# Reworking a two-helix contact surface on an ASCH domain-containing protein

## The site and the starting binder

The target is an ASCH domain-containing protein from Methanoregula sp., and the binder is a minibinder of 71 residues. The site poses a mixed chemical problem. Tryptophans and leucines offer greasy surface, but amides, acids and bases sit among them, so a binder must bury its nonpolar groups while still satisfying polar and charged neighbors. No laboratory measurement enters here: structures and binding effects alike are computational predictions.

Target sequence: MAPGGGVMLLFKPYHVWPIWMKEKTETRRLWKRQRAILGSRHQAQTKMYSNEYFAKLDIIEIYQQPLGAMTEQDAKAEGGYTLAQYRHVLEEINGTPWDDKQVVFVVRFEKVPFDHYGTVQQPWLTKEGLQLQNLYLNHLDAVRGACSA

Starting binder sequence: EEDDIADTPAGRALNRENFQQIMQDIVDDYHASGDPARTRRVYSRQADRLRRQGRITARTHRLIMNFLEDL

Predicted starting complex, target first:
Amino acid sequence: MAPGGGVMLLFKPYHVWPIWMKEKTETRRLWKRQRAILGSRHQAQTKMYSNEYFAKLDIIEIYQQPLGAMTEQDAKAEGGYTLAQYRHVLEEINGTPWDDKQVVFVVRFEKVPFDHYGTVQQPWLTKEGLQLQNLYLNHLDAVRGACSA
Amino acid sequence: EEDDIADTPAGRALNRENFQQIMQDIVDDYHASGDPARTRRVYSRQADRLRRQGRITARTHRLIMNFLEDL
């Protein structure tokens, strides 16, 4: 199997920072068929029709899980969320109500170290990178506000 | 991981302010010094200090350390 044989992985802009910081190490996908390849390297992007990527991710585990089987640690691995917070985020991303019986693909990944000489710069070392920190922190504040109990 | 800062609006604001400030300082020092090893050492100590002083959460400390490791 050729390296990077799957499609690129698309993420919301507010997930860039936690992926860079290795807080987000999993992504749950409502794919009909598996689109990531175990043991391969995928480009992580925020725009579908672009050659720009913000990271490369090595896929180290793929499995299927009903959403109702998620734990607090699973939600933390999705980007530093509690389970209640992640439920809210996933409903917004997918535009559908949470269903405990919904089976998803769980893609666990490790961020490839930045390549100083490649096409992946160290973008977090820029003012734009710090703006992505704010985007993530603002996102967390909004999610906390929506989930206060 | 243990969170020593109270999860209140004031505690979250304190954590966020210190997180944003140290990240700005790290980026500024990295560019001014051109010495990633120095930046990593100096700001690892600063992150440890902020954690000990209760000004950032354990989670934030971990994230800063992950950031510094990638310099």

The binder uses two helices. Helix 1 runs along the target's Leu130, Gln133, Asn134, Leu137 and Asp141; helix 3 covers Trp17, Met21, Glu23 and Trp124. Each variant is built on the baseline, the best predicted design so far, and its mutations are kept only if binding is predicted to improve.

## First contacts along helices 1 and 3

The binder with leucine 63 to phenylalanine, on helix 3, is expected to bind the target less avidly than the baseline. Leu63 rests against the target's Glu23, whereas the model cannot place Phe63 reliably. The larger, rigid ring may fit poorly here.

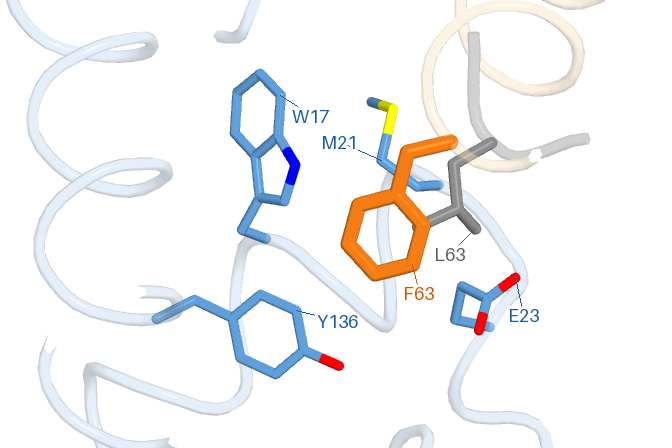
Leucine 63 to phenylalanine, with the old side chain gray, the new one orange and target residues Trp17, Met21, Glu23 and Tyr136 blue. In every panel, a dashed line is a polar contact in that particular model; the description keeps to bonds found in a majority of the models.

The arginine 16 to lysine substitution, on helix 1, is predicted to be neutral with respect to affinity for the target. Both side chains lie against Leu137, hydrogen-bond to Asn138 and form a salt bridge with Asp141. Retaining the positive charge probably explains the tolerance. The baseline keeps arginine.

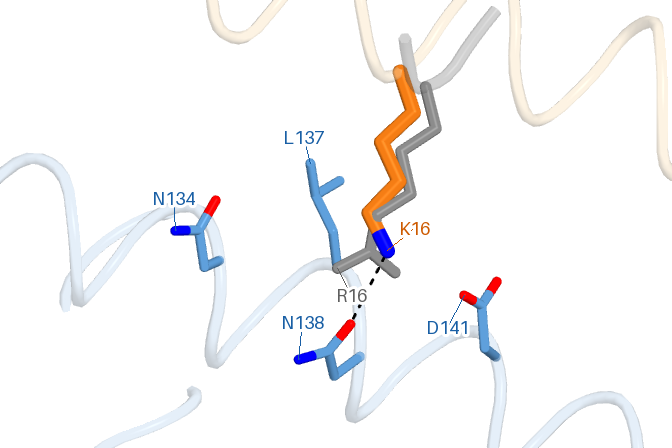
Arginine 16 to lysine, shown with target residues Asn134, Leu137, Asn138 and Asp141.

The next variant pairs glutamine 20 to tryptophan on helix 1 with asparagine 66 to isoleucine on helix 3. Relative to the baseline, the pair is predicted to disfavor complex formation with the target. Gln20 hydrogen-bonds to Asn134 and touches Leu137; Asn66 hydrogen-bonds to the backbone of Met21. Neither replacement is placed with confidence. Both lose an amide, a plausible cost, but the two effects cannot be separated.

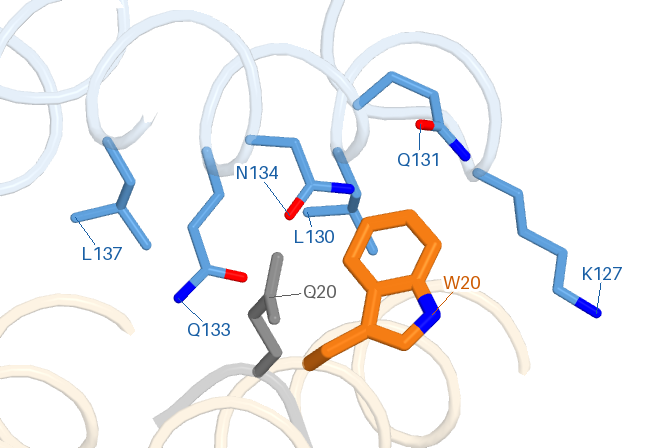
Glutamine 20 to tryptophan, shown with target residues Lys127, Leu130, Gln131, Gln133, Asn134 and Leu137.

Once methionine 23 becomes proline, within helix 1, the interaction with the target is predicted to be undermined. Met23 contacts Trp17 and Gln133; Pro23 keeps only Gln133. Elsewhere, the binder's Asp70 loses its salt bridge with Lys22. Proline is a poor fit inside a helix, which may matter more than any single lost contact.

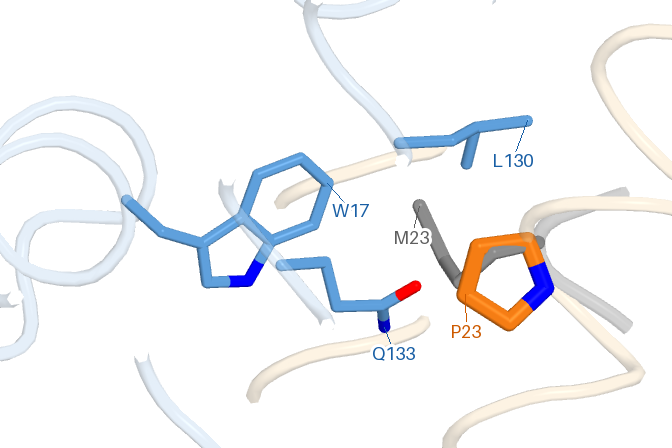
Methionine 23 to proline, shown with target residues Trp17, Leu130 and Gln133.

The short version for threonine 60 to serine, on helix 3: likely worse binding, by prediction. Neither side chain has a lasting contact with the target. Gln20 loses its contact with Leu137 while Phe19 gains one with Gln133, and these small shifts do not explain the result.

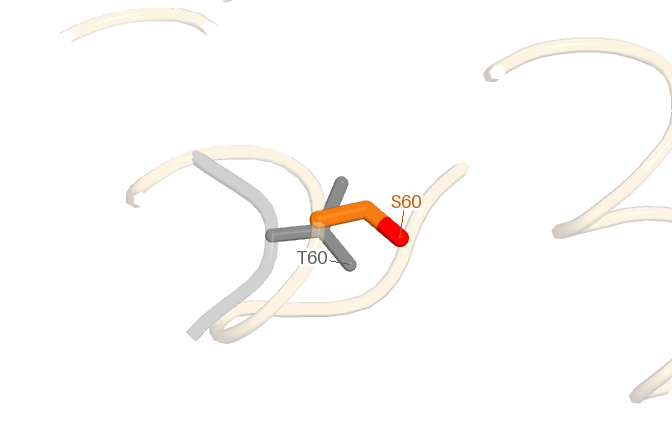
Threonine 60 to serine, with no target residue close enough to be drawn.

## The aromatic patch around Trp17 and Trp124

The binder with phenylalanine 19 to tyrosine, on helix 1, is expected to bind the target more avidly than the baseline. Phe19 lies against Leu137. Tyr19 keeps that contact and adds a hydrogen bond to Trp17, so the likely benefit is a polar group gained without giving up the aromatic ring. Tyr19 enters the baseline.

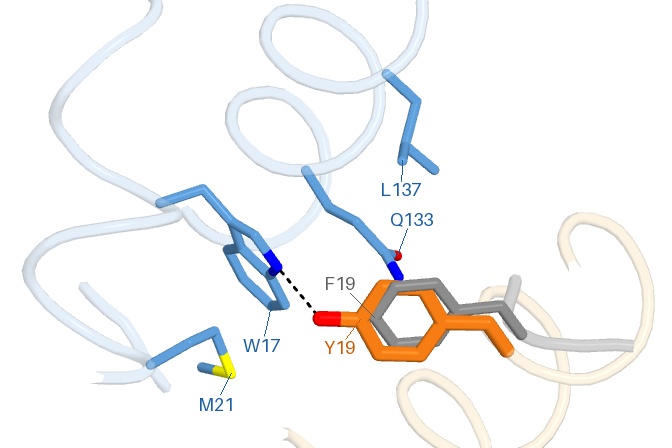
Phenylalanine 19 to tyrosine, shown with target residues Trp17, Met21, Gln133 and Leu137.

Three mutations come next: glutamine 24 to phenylalanine on helix 1, with leucine 63 to glutamine and phenylalanine 67 to leucine on helix 3. Together they are predicted to reduce affinity for the target. Phe24 still meets Leu130, as Gln24 does. Gln63 gains Met21 and a hydrogen bond to Glu23, but Leu67 gives up the contact Phe67 makes with Leu125. Losing that aromatic ring is one possible cause; the trio does not isolate it.

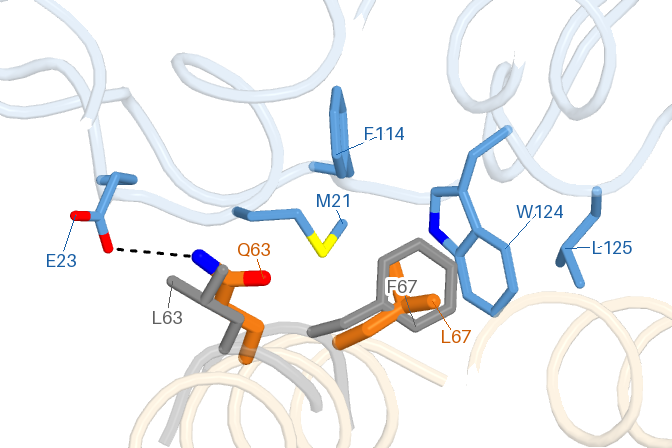
Phenylalanine 67 to leucine and leucine 63 to glutamine, shown with target residues Met21, Glu23, Phe114, Trp124 and Leu125.

Now methionine 23 to threonine on helix 1 is combined with leucine 63 to methionine on helix 3. Relative to the baseline, the pair is predicted to favor complex formation with the target, by a large margin. Thr23 gives up Trp17 but hydrogen-bonds to Gln133, and Met63 reaches Met21 as well as Glu23. A polar group beside an amide and a longer, flexible nonpolar chain both make sense here, though their shares are unknown. Both mutations join the baseline.

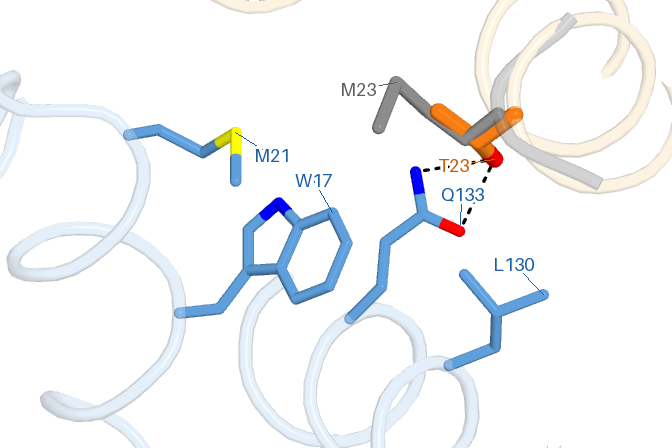
Methionine 23 to threonine, shown with target residues Trp17, Met21, Leu130 and Gln133.

## The polar edge of helix 1

This variant changes tyrosine 19 to valine and histidine 31 to valine, both on helix 1. Once they are made, the interaction with the target is predicted to be severely undermined. Val19 loses the hydrogen bond to Trp17 and keeps only slight contact with Gln133 and Leu137. Val31 loses the hydrogen bond His31 makes to the backbone of Leu125. Valine can replace neither the ring nor the polar groups, a likely reason for the joint loss.

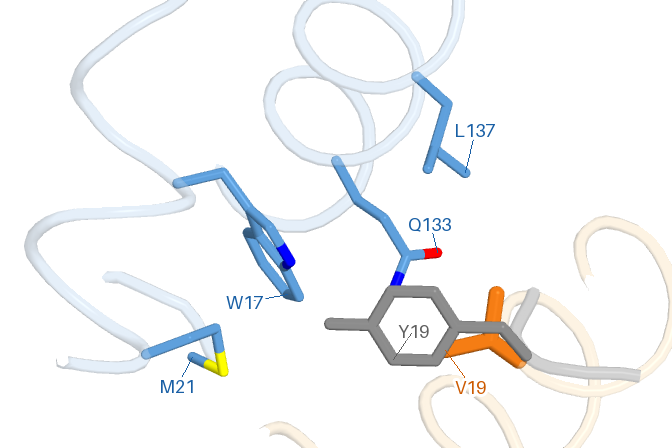
Tyrosine 19 to valine, shown with target residues Trp17, Met21, Gln133 and Leu137.

The short version for arginine 16 to isoleucine on helix 1 with arginine 59 to histidine on helix 3: likely worse binding, by prediction. Ile16 keeps a faint contact with Leu137 but loses the salt bridge with Asp141 and the hydrogen bonds to Asn134, Asn138 and the backbone of Leu137. His59 exchanges a hydrogen bond to Tyr136 for one to Glu23. The lost charge at position 16 is the clearer suspect, not a proven one.

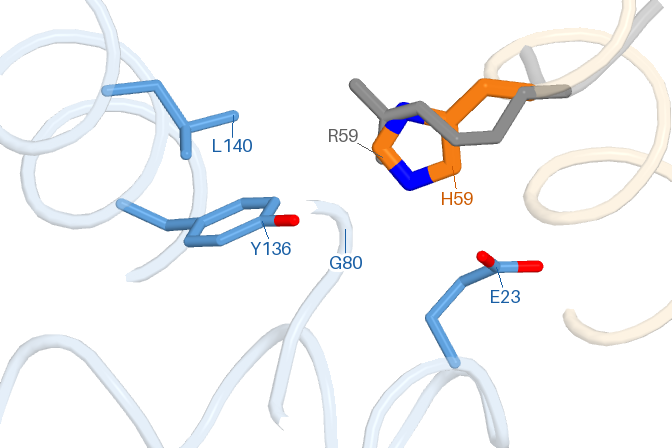
Arginine 59 to histidine, shown with target residues Glu23, Gly80, Tyr136 and Leu140.

The binder with arginine 12 to leucine, near the start of helix 1, is expected to bind the target as avidly as the baseline. Arg12 lies against the target's Arg144 despite their like charges. Leu12 keeps the contact without that repulsion, but the binder's Arg59 now sits near Arg144, which may offset the relief. The baseline retains Arg12.

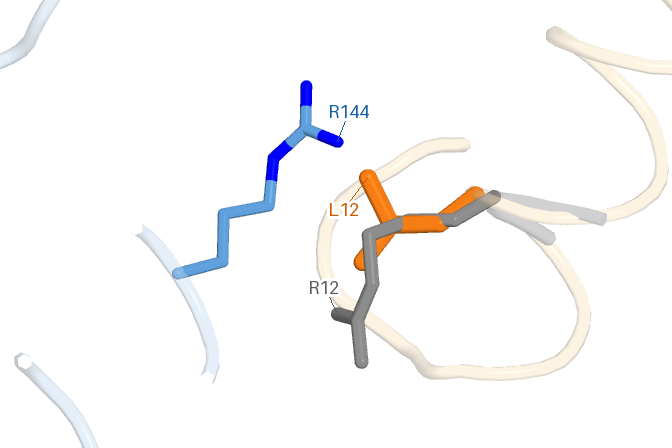
Arginine 12 to leucine, shown with target residue Arg144.

## The ends of the two helices

Arginine 12 to leucine returns, joined by leucine 14 to glutamate on helix 1 and aspartate 70 to glutamine near the end of helix 3. The triple substitution is predicted to enhance affinity for the target. Position 14 has no lasting target contact before or after. Asp70 forms a salt bridge with Lys111; Gln70 hydrogen-bonds to Lys111 and also to the backbone of Trp20, while still touching Trp124. Since leucine 12 alone looks neutral, the gain probably needs one or both of the other mutations. All three are carried forward.

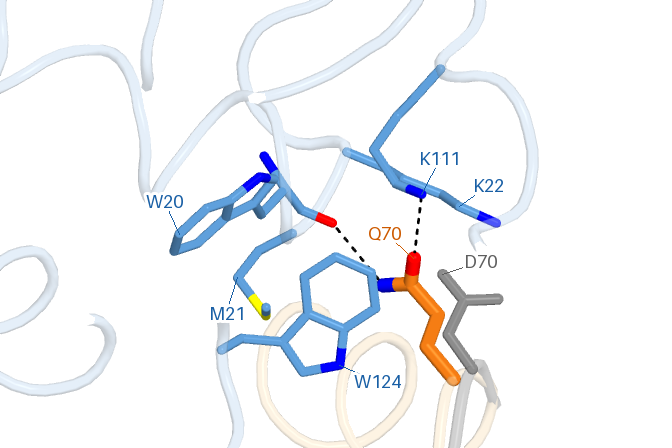
Aspartate 70 to glutamine, shown with target residues Trp20, Met21, Lys22, Lys111 and Trp124.

The following variant holds isoleucine 5 to leucine in a loop, arginine 16 to lysine on helix 1 and arginine 49 to glutamate on helix 2. Relative to the baseline, the set is predicted to leave complex formation with the target unaffected. Positions 5 and 49 do not engage the target. Lys16 loses hydrogen bonds to Asn134 and the backbone of Leu137 but keeps Asn138 and the Asp141 salt bridge, the likely essential part.

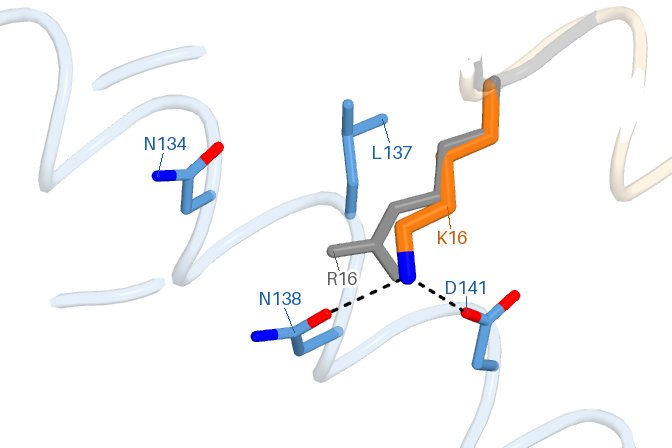
Arginine 16 to lysine, shown with target residues Asn134, Leu137, Asn138 and Asp141.

Once arginine 16 to lysine is made alone on this same baseline, the interaction with the target is predicted to be preserved. The contacts change just as they do in the triple variant. Again, a positive charge facing Asp141 appears to be enough, and the baseline keeps Arg16.

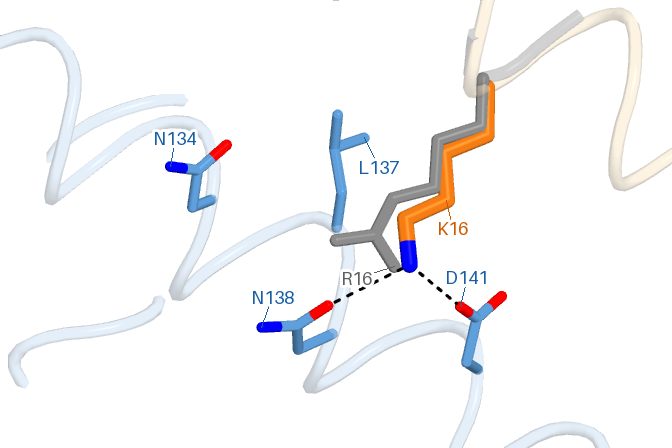
Arginine 16 to lysine as a single mutation, shown with target residues Asn134, Leu137, Asn138 and Asp141.

## The aromatic patch and its charged border

The short version for tyrosine 19 to phenylalanine on helix 1 with phenylalanine 67 to valine on helix 3: likely much worse binding, by prediction. Phe19 loses the hydrogen bond to Trp17. Val67 still touches Trp17 and Met21 but no longer reaches Trp124 or Leu125. The smaller, non-aromatic side chain probably contributes to the damage, but the pair leaves the shares open.

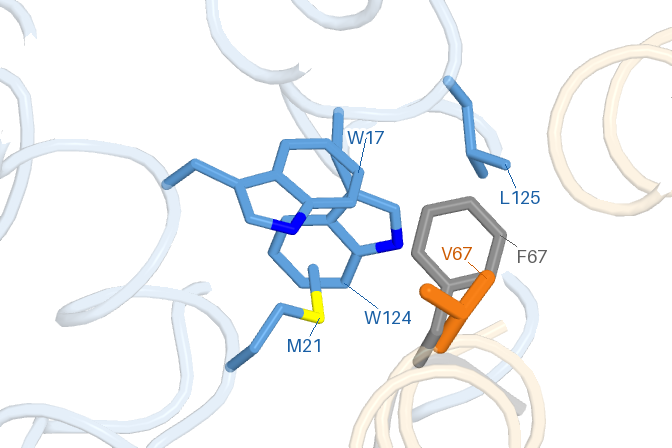
Phenylalanine 67 to valine, shown with target residues Trp17, Met21, Trp124 and Leu125.

The binder with glutamine 20 to asparagine on helix 1 and arginine 59 to histidine on helix 3 is expected to bind the target less avidly than the baseline. Asn20 keeps the hydrogen bond to Asn134 but, being shorter, loses Leu137. His59 gains a hydrogen bond to Glu23 yet loses the one to the backbone of Gly80. Either change could be responsible.

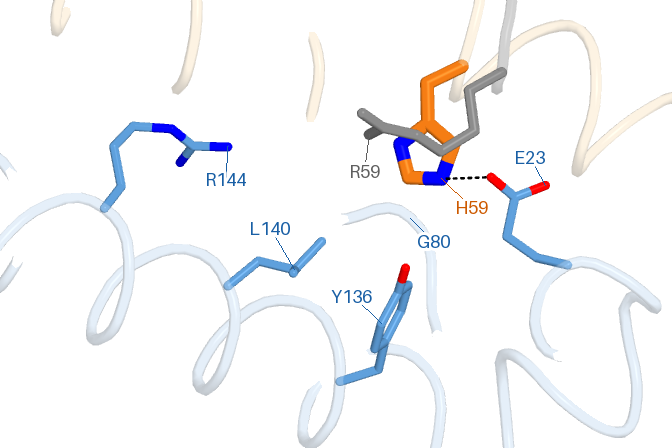
Arginine 59 to histidine, shown with target residues Glu23, Gly80, Tyr136, Leu140 and Arg144.

Another triple variant combines arginine 16 to glutamine on helix 1 with methionine 63 to tryptophan and glutamine 70 to glutamate on helix 3. These substitutions are predicted to reduce affinity for the target. Gln16 can only hydrogen-bond to Asp141, without a salt bridge. Trp63 keeps Met63's contacts and adds a hydrogen bond to Glu23. Glu70 gains a salt bridge with Lys111 but loses the backbone of Trp20. The missing charge at position 16 is a reasonable suspect, though not an isolated one.

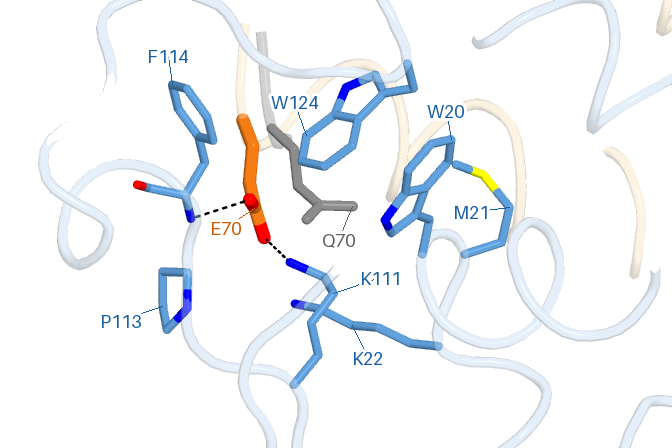
Glutamine 70 to glutamate, shown with target residues Trp20, Met21, Lys22, Lys111, Pro113, Phe114 and Trp124.

Phenylalanine 67 to tyrosine and glutamate 69 to aspartate are neighbors on helix 3. Relative to the baseline, the pair is predicted to leave complex formation with the target unaffected. Tyr67 keeps every contact of Phe67 and adds a hydrogen bond to the backbone of Trp124. Asp69, one carbon shorter, loses the salt bridge with Lys22. The gain and loss may cancel.

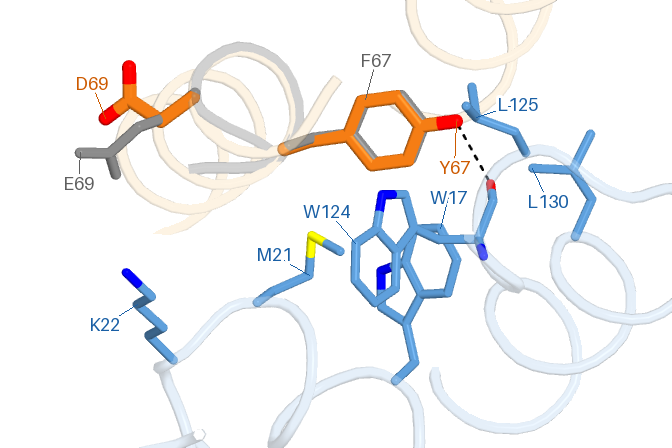
Phenylalanine 67 to tyrosine and glutamate 69 to aspartate, shown with target residues Trp17, Met21, Lys22, Trp124, Leu125 and Leu130.

Once isoleucine 64 to threonine is made, on helix 3, the interaction with the target is predicted to be preserved as in the baseline. Neither side chain has a lasting target contact, which fits the result, although Thr60 shows that such positions are not always silent.

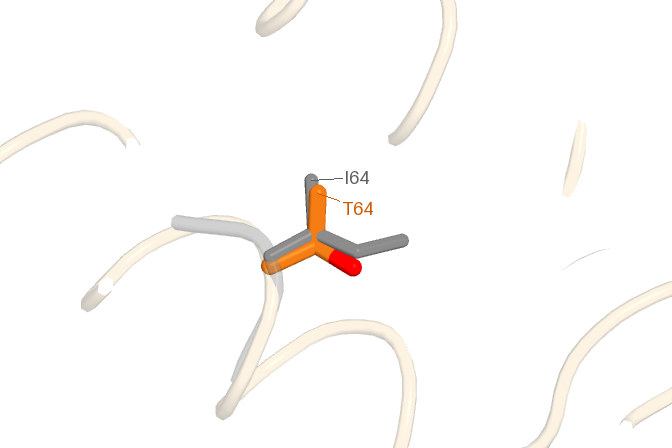
Isoleucine 64 to threonine, with no target residue close enough to be drawn.

The best predicted design therefore carries leucine 12, glutamate 14, tyrosine 19, threonine 23, methionine 63 and glutamine 70, and its predicted advantage over the start is large.

Final binder sequence: EEDDIADTPAGLAENRENYQQITQDIVDDYHASGDPARTRRVYSRQADRLRRQGRITARTHRMIMNFLEQL

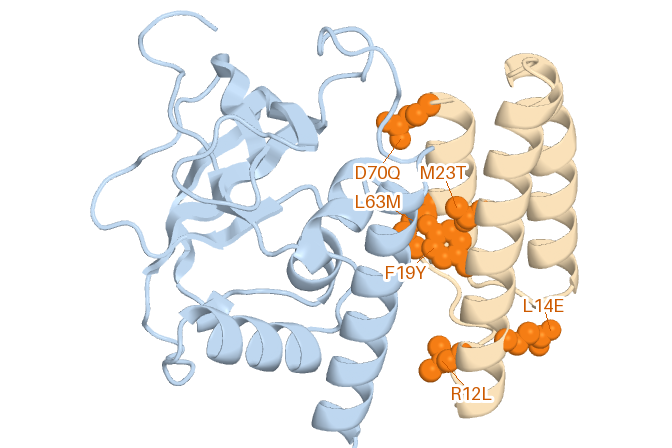
The whole final complex, with the target pale blue, the binder pale orange and the side chains that differ from the start as orange spheres.

## What this target wants from a binder

The predictions favor a helix 1 that mixes aromatic, polar and positive groups. Position 19 wants tyrosine, whose ring meets Leu137 while its polar group engages Trp17. Position 16 wants a positive charge facing Asp141: lysine serves as well as arginine, while the variants with isoleucine or glutamine there all lose. Glutamine suits position 20, and threonine suits position 23, where proline should be avoided.

On helix 3, position 67 should stay aromatic; phenylalanine and tyrosine both look acceptable, while the variants with leucine or valine fare worse. Methionine is favored at position 63, and phenylalanine is not. Glutamine at position 70 belongs to an improved combination, so its own value remains likely rather than shown. The same caution covers keeping His31, Arg59 and Asn66, whose replacements were tried only alongside other mutations.

The broader lesson is to match each neighbor: rings against the tryptophans and leucines, amides and hydroxyls beside polar groups, and a positive charge by Asp141.